Designing a minibinder against a bacterial transcriptional regulator

The target is a bacterial transcriptional regulator with the sequence: MDRLTTQCGLDVSLSVIGGKWKPLILYHLQDGPTRFSEIRRRVGGISEKVLMQQLRELVAMDVLVRHDHQQVPPVVDYTLTPFGKTLVQALVPLCEWGNRHRAQVTETLRRAASPDGRTRSA

The starting minibinder has the sequence: SDEEEIEESLADLADARRRLRDAEQEAIEHPGDERAVMPLLIHLLFAMGVVREVAAASDDPDVQAELERLRAFIRELQDFLGRQIAELRRKQAQ

A model of the two together, with the target as the first chain:
Amino acid sequence: MDRLTTQCGLDVSLSVIGGKWKPLILYHLQDGPTRFSEIRRRVGGISEKVLMQQLRELVAMDVLVRHDHQQVPPVVDYTLTPFGKTLVQALVPLCEWGNRHRAQVTETLRRAASPDGRTRSA
Amino acid sequence: SDEEEIEESLADLADARRRLRDAEQEAIEHPGDERAVMPLLIHLLFAMGVVREVAAASDDPDVQAELERLRAFIRELQDFLGRQIAELRRKQAQ
Repeated sequence: MDRLTTQCGLDVSLSVIGGKWKPLILYHLQDGPTRFSEIRRRVGGISEKVLMQQLRELVAMDVLVRHDHQQVPPVVDYTLTPFGKTLVQALVPLCEWGNRHRAQVTETLRRAASPDGRTRSA
Repeated sequence: SDEEEIEESLADLADARRRLRDAEQEAIEHPGDERAVMPLLIHLLFAMGVVREVAAASDDPDVQAELERLRAFIRELQDFLGRQIAELRRKQAQ
């Protein structure tokens, strides 16, 4: 997978909007620091293994911060970074761009799936 | 087992539809309100992801029928979302 460093937040944005779980996780973290078990409960229907992997990826992308409170027993929570908050807010303008250009984007994607130029229906 | 996988696929589709209906209802009750628009957008993204995964995993006729029903609902709600975003934009310009 390509680097996130110089080629931009577009890679981050596509990683978030292209996955089914990440937008839902981010939506449920808007209210502040939240523990793993509570995130899992709010998101619903996600396994521990999958949620752990999703959170690890979001932390690696600097969309979330993982806070270890260094207690016994361990207390860990997750919060949206300022960067993560702006990403969530950017989804509306991106959706609007897509809606404005729906016919063009749909046809372009259809051509990419069928490179001989003929249309294919799903 | 194949039956177990089919049941799981149908449950995933039903869950996605339920989340969409709930988000739709909130947006109907709060037209153009960002607090309702955002969950609708988020759950549309989720449902499209579920459709993609289930379509790749199964060709069972019952699953395909429910996929088509959910795809139709998604298209309907994408149009509705577009109108909700337009209303949000109008309110922000005031």

All structures here are predicted, and every verdict on binding is computed from them rather than measured.

1. The first mutant, M38W/P39S, alters helix 2 of the starting binder, where M38 rests against target V88 and V92, and P39 against target Y27. The predicted effect is strongly negative, so the starting design remains the parent, the best design so far. The mutant cannot be placed reliably on the target. Tryptophan may be too bulky for the space beside the valines, although the serine could also contribute.

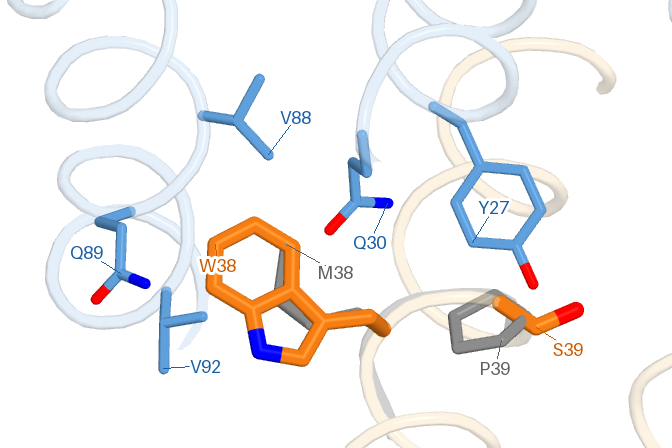
M38W/P39S near target Y27, V88 and V92, with old side chains in gray, new ones in orange and target residues in blue. Here and below, any dashes link polar atoms that lie close in one sampled model; the description keeps to bonds found in a majority of the models.

2. M38Y/R89H puts tyrosine beside target V88 and V92 and replaces the helix 3 arginine that forms a salt bridge with target E96. The pair is computed to be highly unfavorable. No dependable binding mode emerges. A rigid ring may fit less well than flexible methionine, and the shorter, mostly neutral histidine is a poor substitute in a salt bridge.

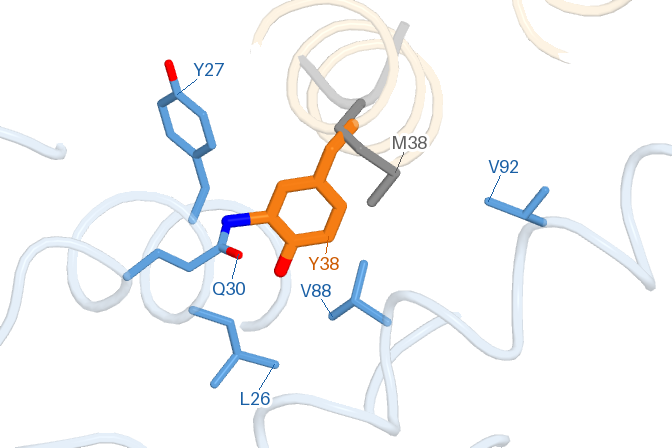
M38Y with target L26, Y27, V88 and V92.

3. I42E/V50R introduces charges into helix 2. Binder I42 lies against target P23, L24 and Y27, while V50 only grazes target K20. These mutations are predicted to be severely damaging, and the binder's position becomes uncertain. The cost of burying a carboxylate against a largely nonpolar surface is a plausible cause.

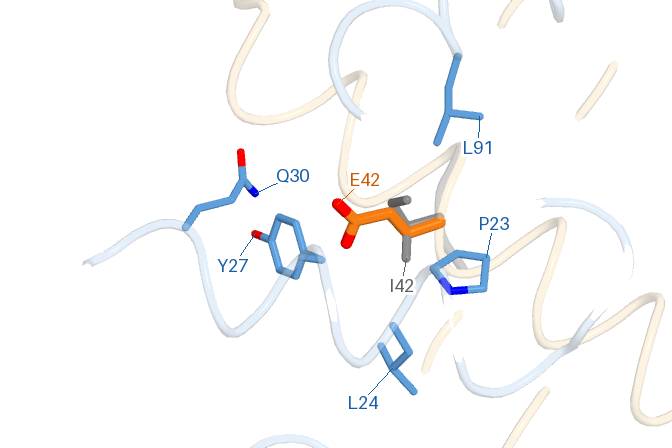
I42E, overlaid on the parent's pose, with target P23, L24 and Y27.

4. P39K/I42F replaces the proline touching target Y27 and the isoleucine touching target P23, L24 and Y27. The predicted effect is positive, and this mutant becomes the parent. K39 keeps the Y27 contact, while F42 retains P23 and Y27, gives up L24 and reaches target V88 and L91. Nearby, binder R35 gains a salt bridge to target D31, and binder H43 now meets Y27. The larger ring probably spans the hydrophobic patch more fully, and removing proline may regularize the helix, but the two effects cannot be separated.

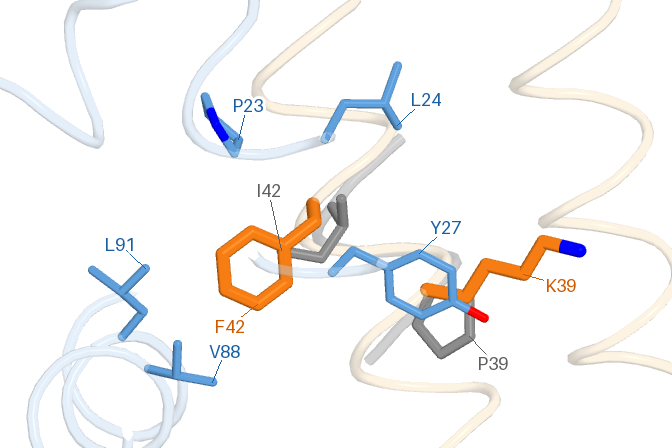
P39K/I42F with target P23, L24, Y27, V88 and L91.

5. In R19L/K39I, hydrophobic residues replace binder R19, which reaches from helix 1 to hydrogen-bond with the backbone of target V43 and G44, and K39, which lies on target Y27. The result is computed to be very unfavorable, with no trustworthy model of the complex. Leucine cannot make the arginine's hydrogen bonds, which may account for part of the loss.

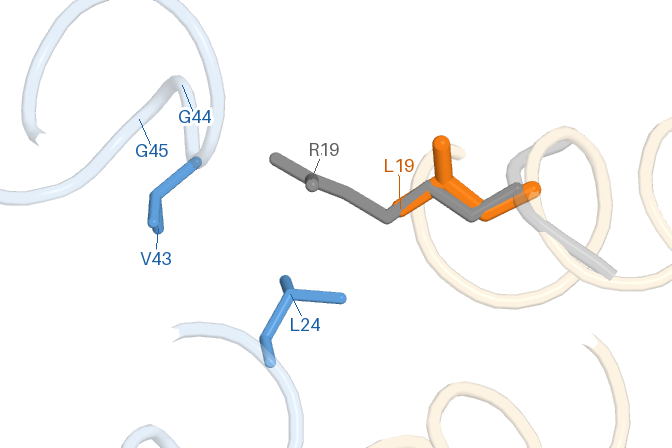
R19L, overlaid on the parent's pose, with target V43, G44 and G45.

6. L10F/H43Y changes a helix 1 leucine with no consistent target contact and a helix 2 histidine that touches target L24 and Y27. The combination is predicted to be advantageous, and both mutations pass into the new parent. Y43 preserves those contacts and adds a hydrogen bond to target H28, while binder M38 gains contact with Y27. F10 still makes no regular contact, so the longer reach of tyrosine is the likelier explanation, though an indirect effect of F10 remains possible.

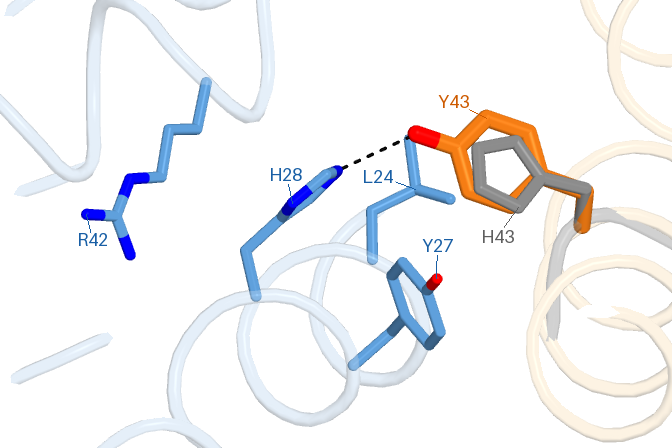
H43Y with target L24, Y27, H28 and R42.

7. L45P/R52I acts farther along helix 2. Binder L45 touches target P23, and R52 lies against target G18 while hydrogen-bonding to the backbone of G18 and G19. A large negative effect is predicted, and the binder finds no well-defined placement. Proline is likely to disrupt the middle of the helix, and the isoleucine side chain cannot donate hydrogen bonds.

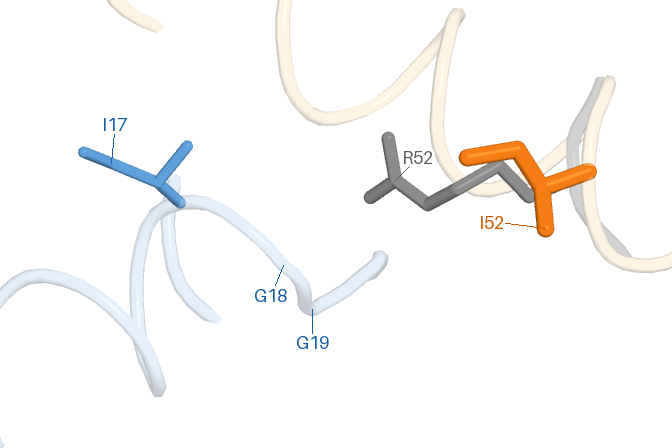
R52I, overlaid on the parent's pose, with target I17, G18 and G19.

8. K39S/Y43F shortens the lysine on target Y27 and removes the hydroxyl through which binder Y43 bonds to target H28. This mutant is computed to be strongly unfavorable. Both new residues still touch Y27, and F43 keeps target L24, but the H28 bond disappears. Binder M38 also loses Y27, and R52 loses its bond to target G19. The result suggests that the hydroxyl matters, although the smaller side chain at position 39 may share the blame.

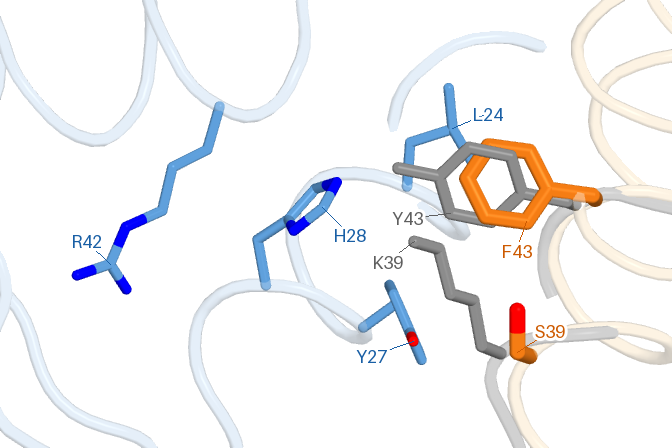
K39S/Y43F with target L24, Y27 and H28.

9. L41H/Q78R replaces a leucine nestled among target L91, V92 and C95, together with a helix 3 glutamine that brushes target N99 and R102. The predicted effect is sharply negative. No convincing complex is obtained. Histidine is probably too polar for this hydrophobic site, and the new arginine may be repelled by target R102.

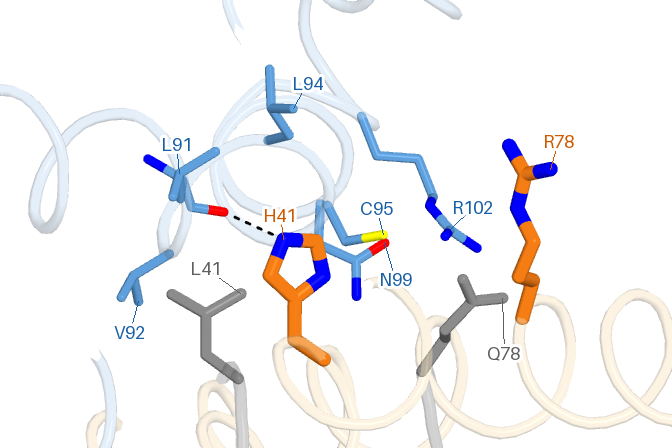
L41H/Q78R with target L91, V92, C95, N99 and R102.

10. F42Y/F46Q alters two binder phenylalanines. In the current parent, F42 contacts target P23, L26, Y27, V88 and L91, and F46 contacts target K20, W21 and L24. The mutations are predicted to be highly damaging and leave the binding mode unresolved. Each brings a polar group into a mainly nonpolar contact, where it may shed water without finding a hydrogen-bond partner.

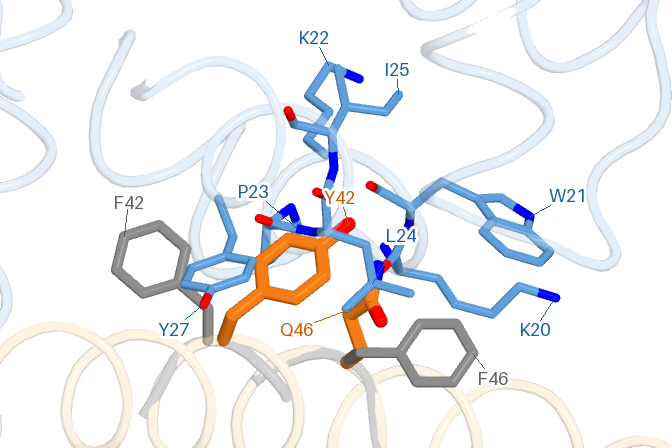
F42Y/F46Q, overlaid on the parent's pose, with target K20, W21, P23, L24 and Y27.

11. L45K/F46M exchanges the leucine on target P23 for lysine, and the phenylalanine on target K20, W21 and L24 for methionine. Together they are computed to be very unfavorable, and the model is too uncertain to assign new contacts. Lysine may bury a charge near the like-charged target K20, while methionine lacks the broad face of the ring.

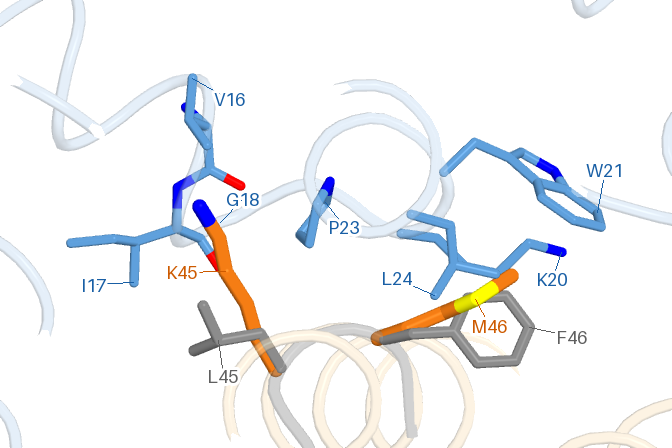
L45K/F46M, overlaid on the parent's pose, with target K20, W21, P23 and L24.

12. F46M/Q78T pairs the same replacement of binder F46 with a change to the glutamine at the fringe of target N99 and R102. Here the predicted effect is negative. T78 remains peripheral, and M46 keeps target K20 and L24 but loses W21. Binder R52 leaves target G18 and G19, binder D15 forms a salt bridge with K20, and binder R19 meets L24 while approaching the like charge of K20. Losing the ring may shift this end of the interface. The milder outcome also suggests that L45K contributes to the previous mutant's larger loss.

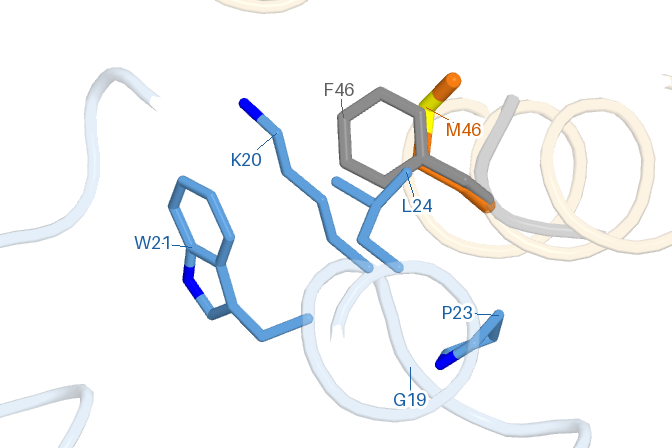
F46M with target K20, W21 and L24.

13. L41I/V50L makes conservative exchanges at binder L41, which contacts target L91, V92 and C95, and V50, which in this parent rests on target K20. The pair is predicted to be damaging. Both new side chains keep the same partners, although binder R52 loses its hydrogen bond to target G19. The contacts do little to explain the result, which may reflect finer differences in shape.

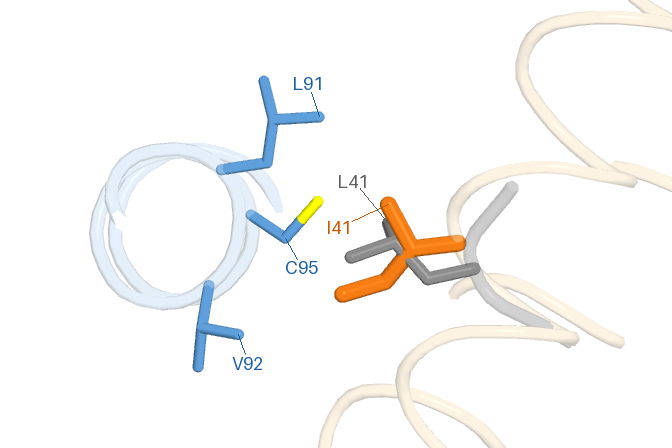
L41I with target L91, V92 and C95.

14. E34S/F46P changes a helix 2 glutamate with no persistent target partner and the ring that covers target K20, W21 and L24. The outcome is computed to be strongly unfavorable, with no reliable docked arrangement. Proline is the more likely culprit, since it both removes the aromatic surface and interrupts the hydrogen bonding of the helix.

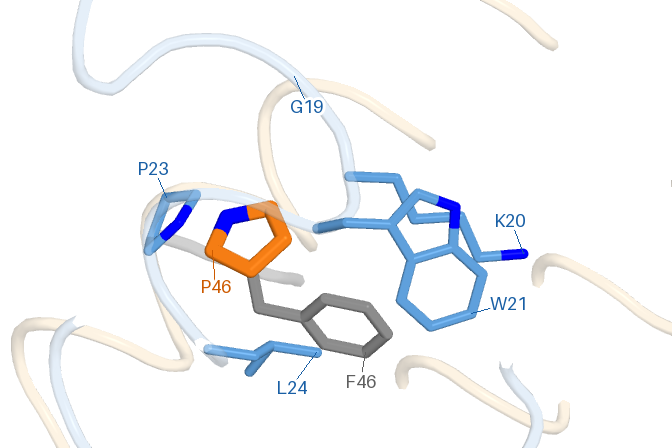
F46P with target K20, W21 and L24.

15. E34P/F46A varies the same two binder positions, one without a regular partner and the other facing target K20, W21 and L24. Its predicted effect is strongly negative. P34 makes no lasting contact, and A46 touches K20 and L24 but not W21. Binder D12 takes over from E53 in a salt bridge to K20, and binder R19 meets L24, while binder R52 loses its bond to target G19 and I85 loses target C95. Alanine probably leaves a gap that this rearrangement cannot make up for, though the proline may also disturb the helix.

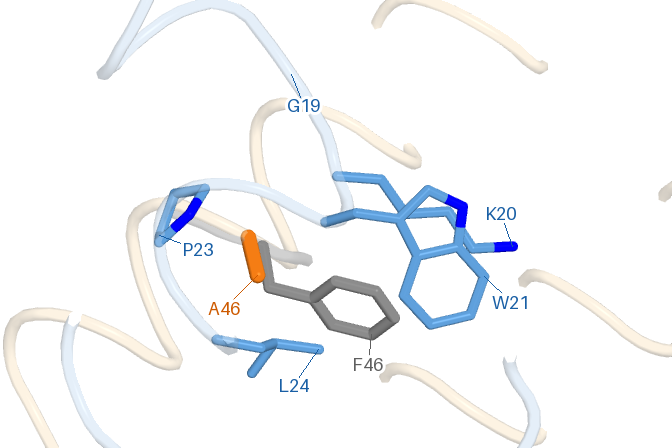
F46A with target K20, W21 and L24.

16. F42I/Y43Q restores the original isoleucine in place of the ring spanning target P23, L26, Y27, V88 and L91, and replaces the tyrosine that engages target L24, Y27 and H28. This is predicted to be severely damaging. The binder has no clear orientation on the target, perhaps because losing both neighboring rings removes too much surface from the center of the interface.

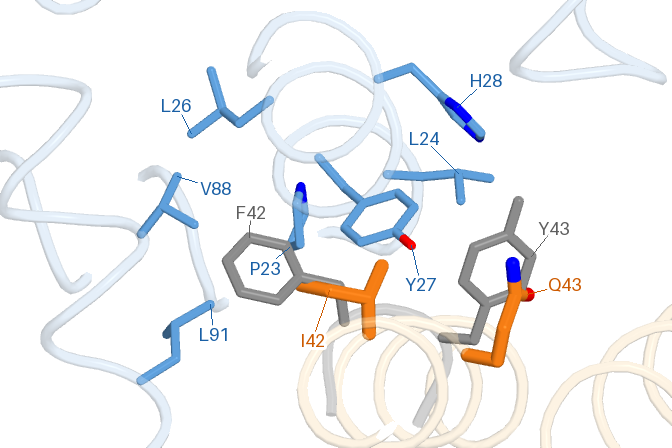
F42I/Y43Q with target P23, L24, Y27, H28, V88 and L91.

17. R52T/D79Q removes two binder charges: R52 bonds to the backbone of the target loop around G19, including G18, and D79 forms a salt bridge with target R102. The change is computed to be unfavorable. Neither T52 nor Q79 maintains contact with the target. Threonine is presumably too short to reach the backbone, and glutamine lacks the charge needed for the salt bridge.

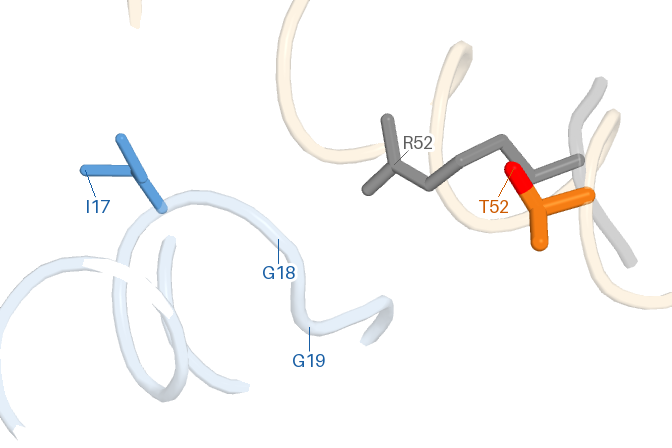
R52T with target I17, G18 and G19.

18. K39V/G49N replaces the lysine on target Y27 and a helix 2 glycine that only skims target G19 and K20. The predicted effect is large and negative. V39 still touches Y27, and N49 rests on G19 and K20 while hydrogen-bonding to the backbone of target I17 and G19. However, binder R52 loses its own bond to G19, and binder M38 loses Y27. Asparagine may crowd a close approach and compete with R52, while valine is less suited to a helix than lysine.

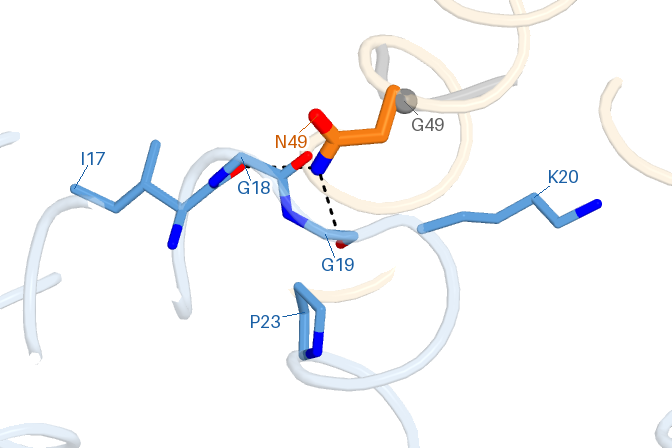
G49N with target I17, G18, G19 and K20.

19. F46Y/R89V adds a hydroxyl to the ring on target K20, W21 and L24 and replaces the arginine paired with target E96. The mutant is predicted to be damaging. Y46 retains the ring's partners, but V89 scarcely reaches E96, and binder M38 loses target Y27. The missing salt bridge is a plausible cause, although the hydroxyl may carry its own cost.

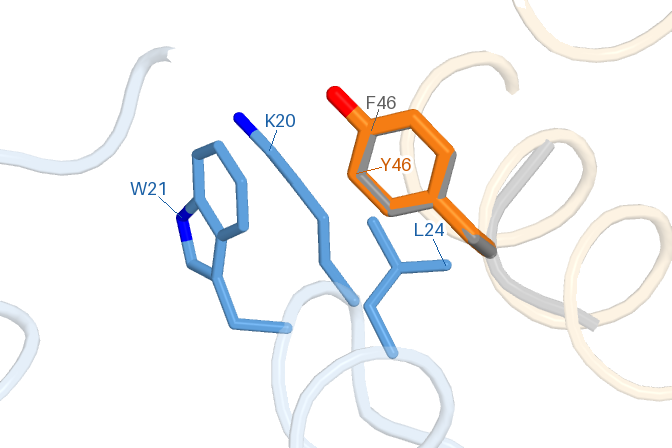
F46Y with target K20, W21 and L24.

The best design overall is mutant 6, which carries L10F/P39K/I42F/H43Y and is computed to be far more favorable than the starting design. Its sequence is: SDEEEIEESFADLADARRRLRDAEQEAIEHPGDERAVMKLLFYLLFAMGVVREVAAASDDPDVQAELERLRAFIRELQDFLGRQIAELRRKQAQ

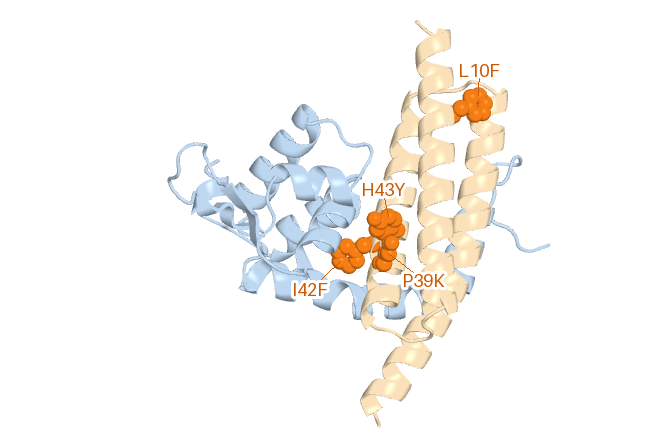
The whole final complex, with the target in pale blue, the binder in pale orange and the side chains that differ from the start as orange spheres.

Because every mutant changes two residues, preferences at single positions are inferences. The predictions favor an unbroken helix 2 with a hydrophobic, aromatic center. Binder F42 spans the target surface from P23 and Y27 to V88 and L91, Y43 lies on target L24 and Y27 while hydrogen-bonding to H28, and F46 covers target K20, W21 and L24. Around these rings, the favored binder residues are flexible methionine at 38, lysine at 39, leucine at 41 and 45, and glycine at 49 beside the target loop.

At the rim, the predictions favor arginines at binder positions 19 and 52 that can reach the target backbone, along with complementary charges: binder R35, E53, D79 and R89 opposite target D31, K20, R102 and E96, respectively. They disfavor polar or charged replacements at binder positions 41, 42, 45 and 46, proline in the middle of helix 2, large rings at 38, loss of the ring at 46, and removal of the rim's polar contacts.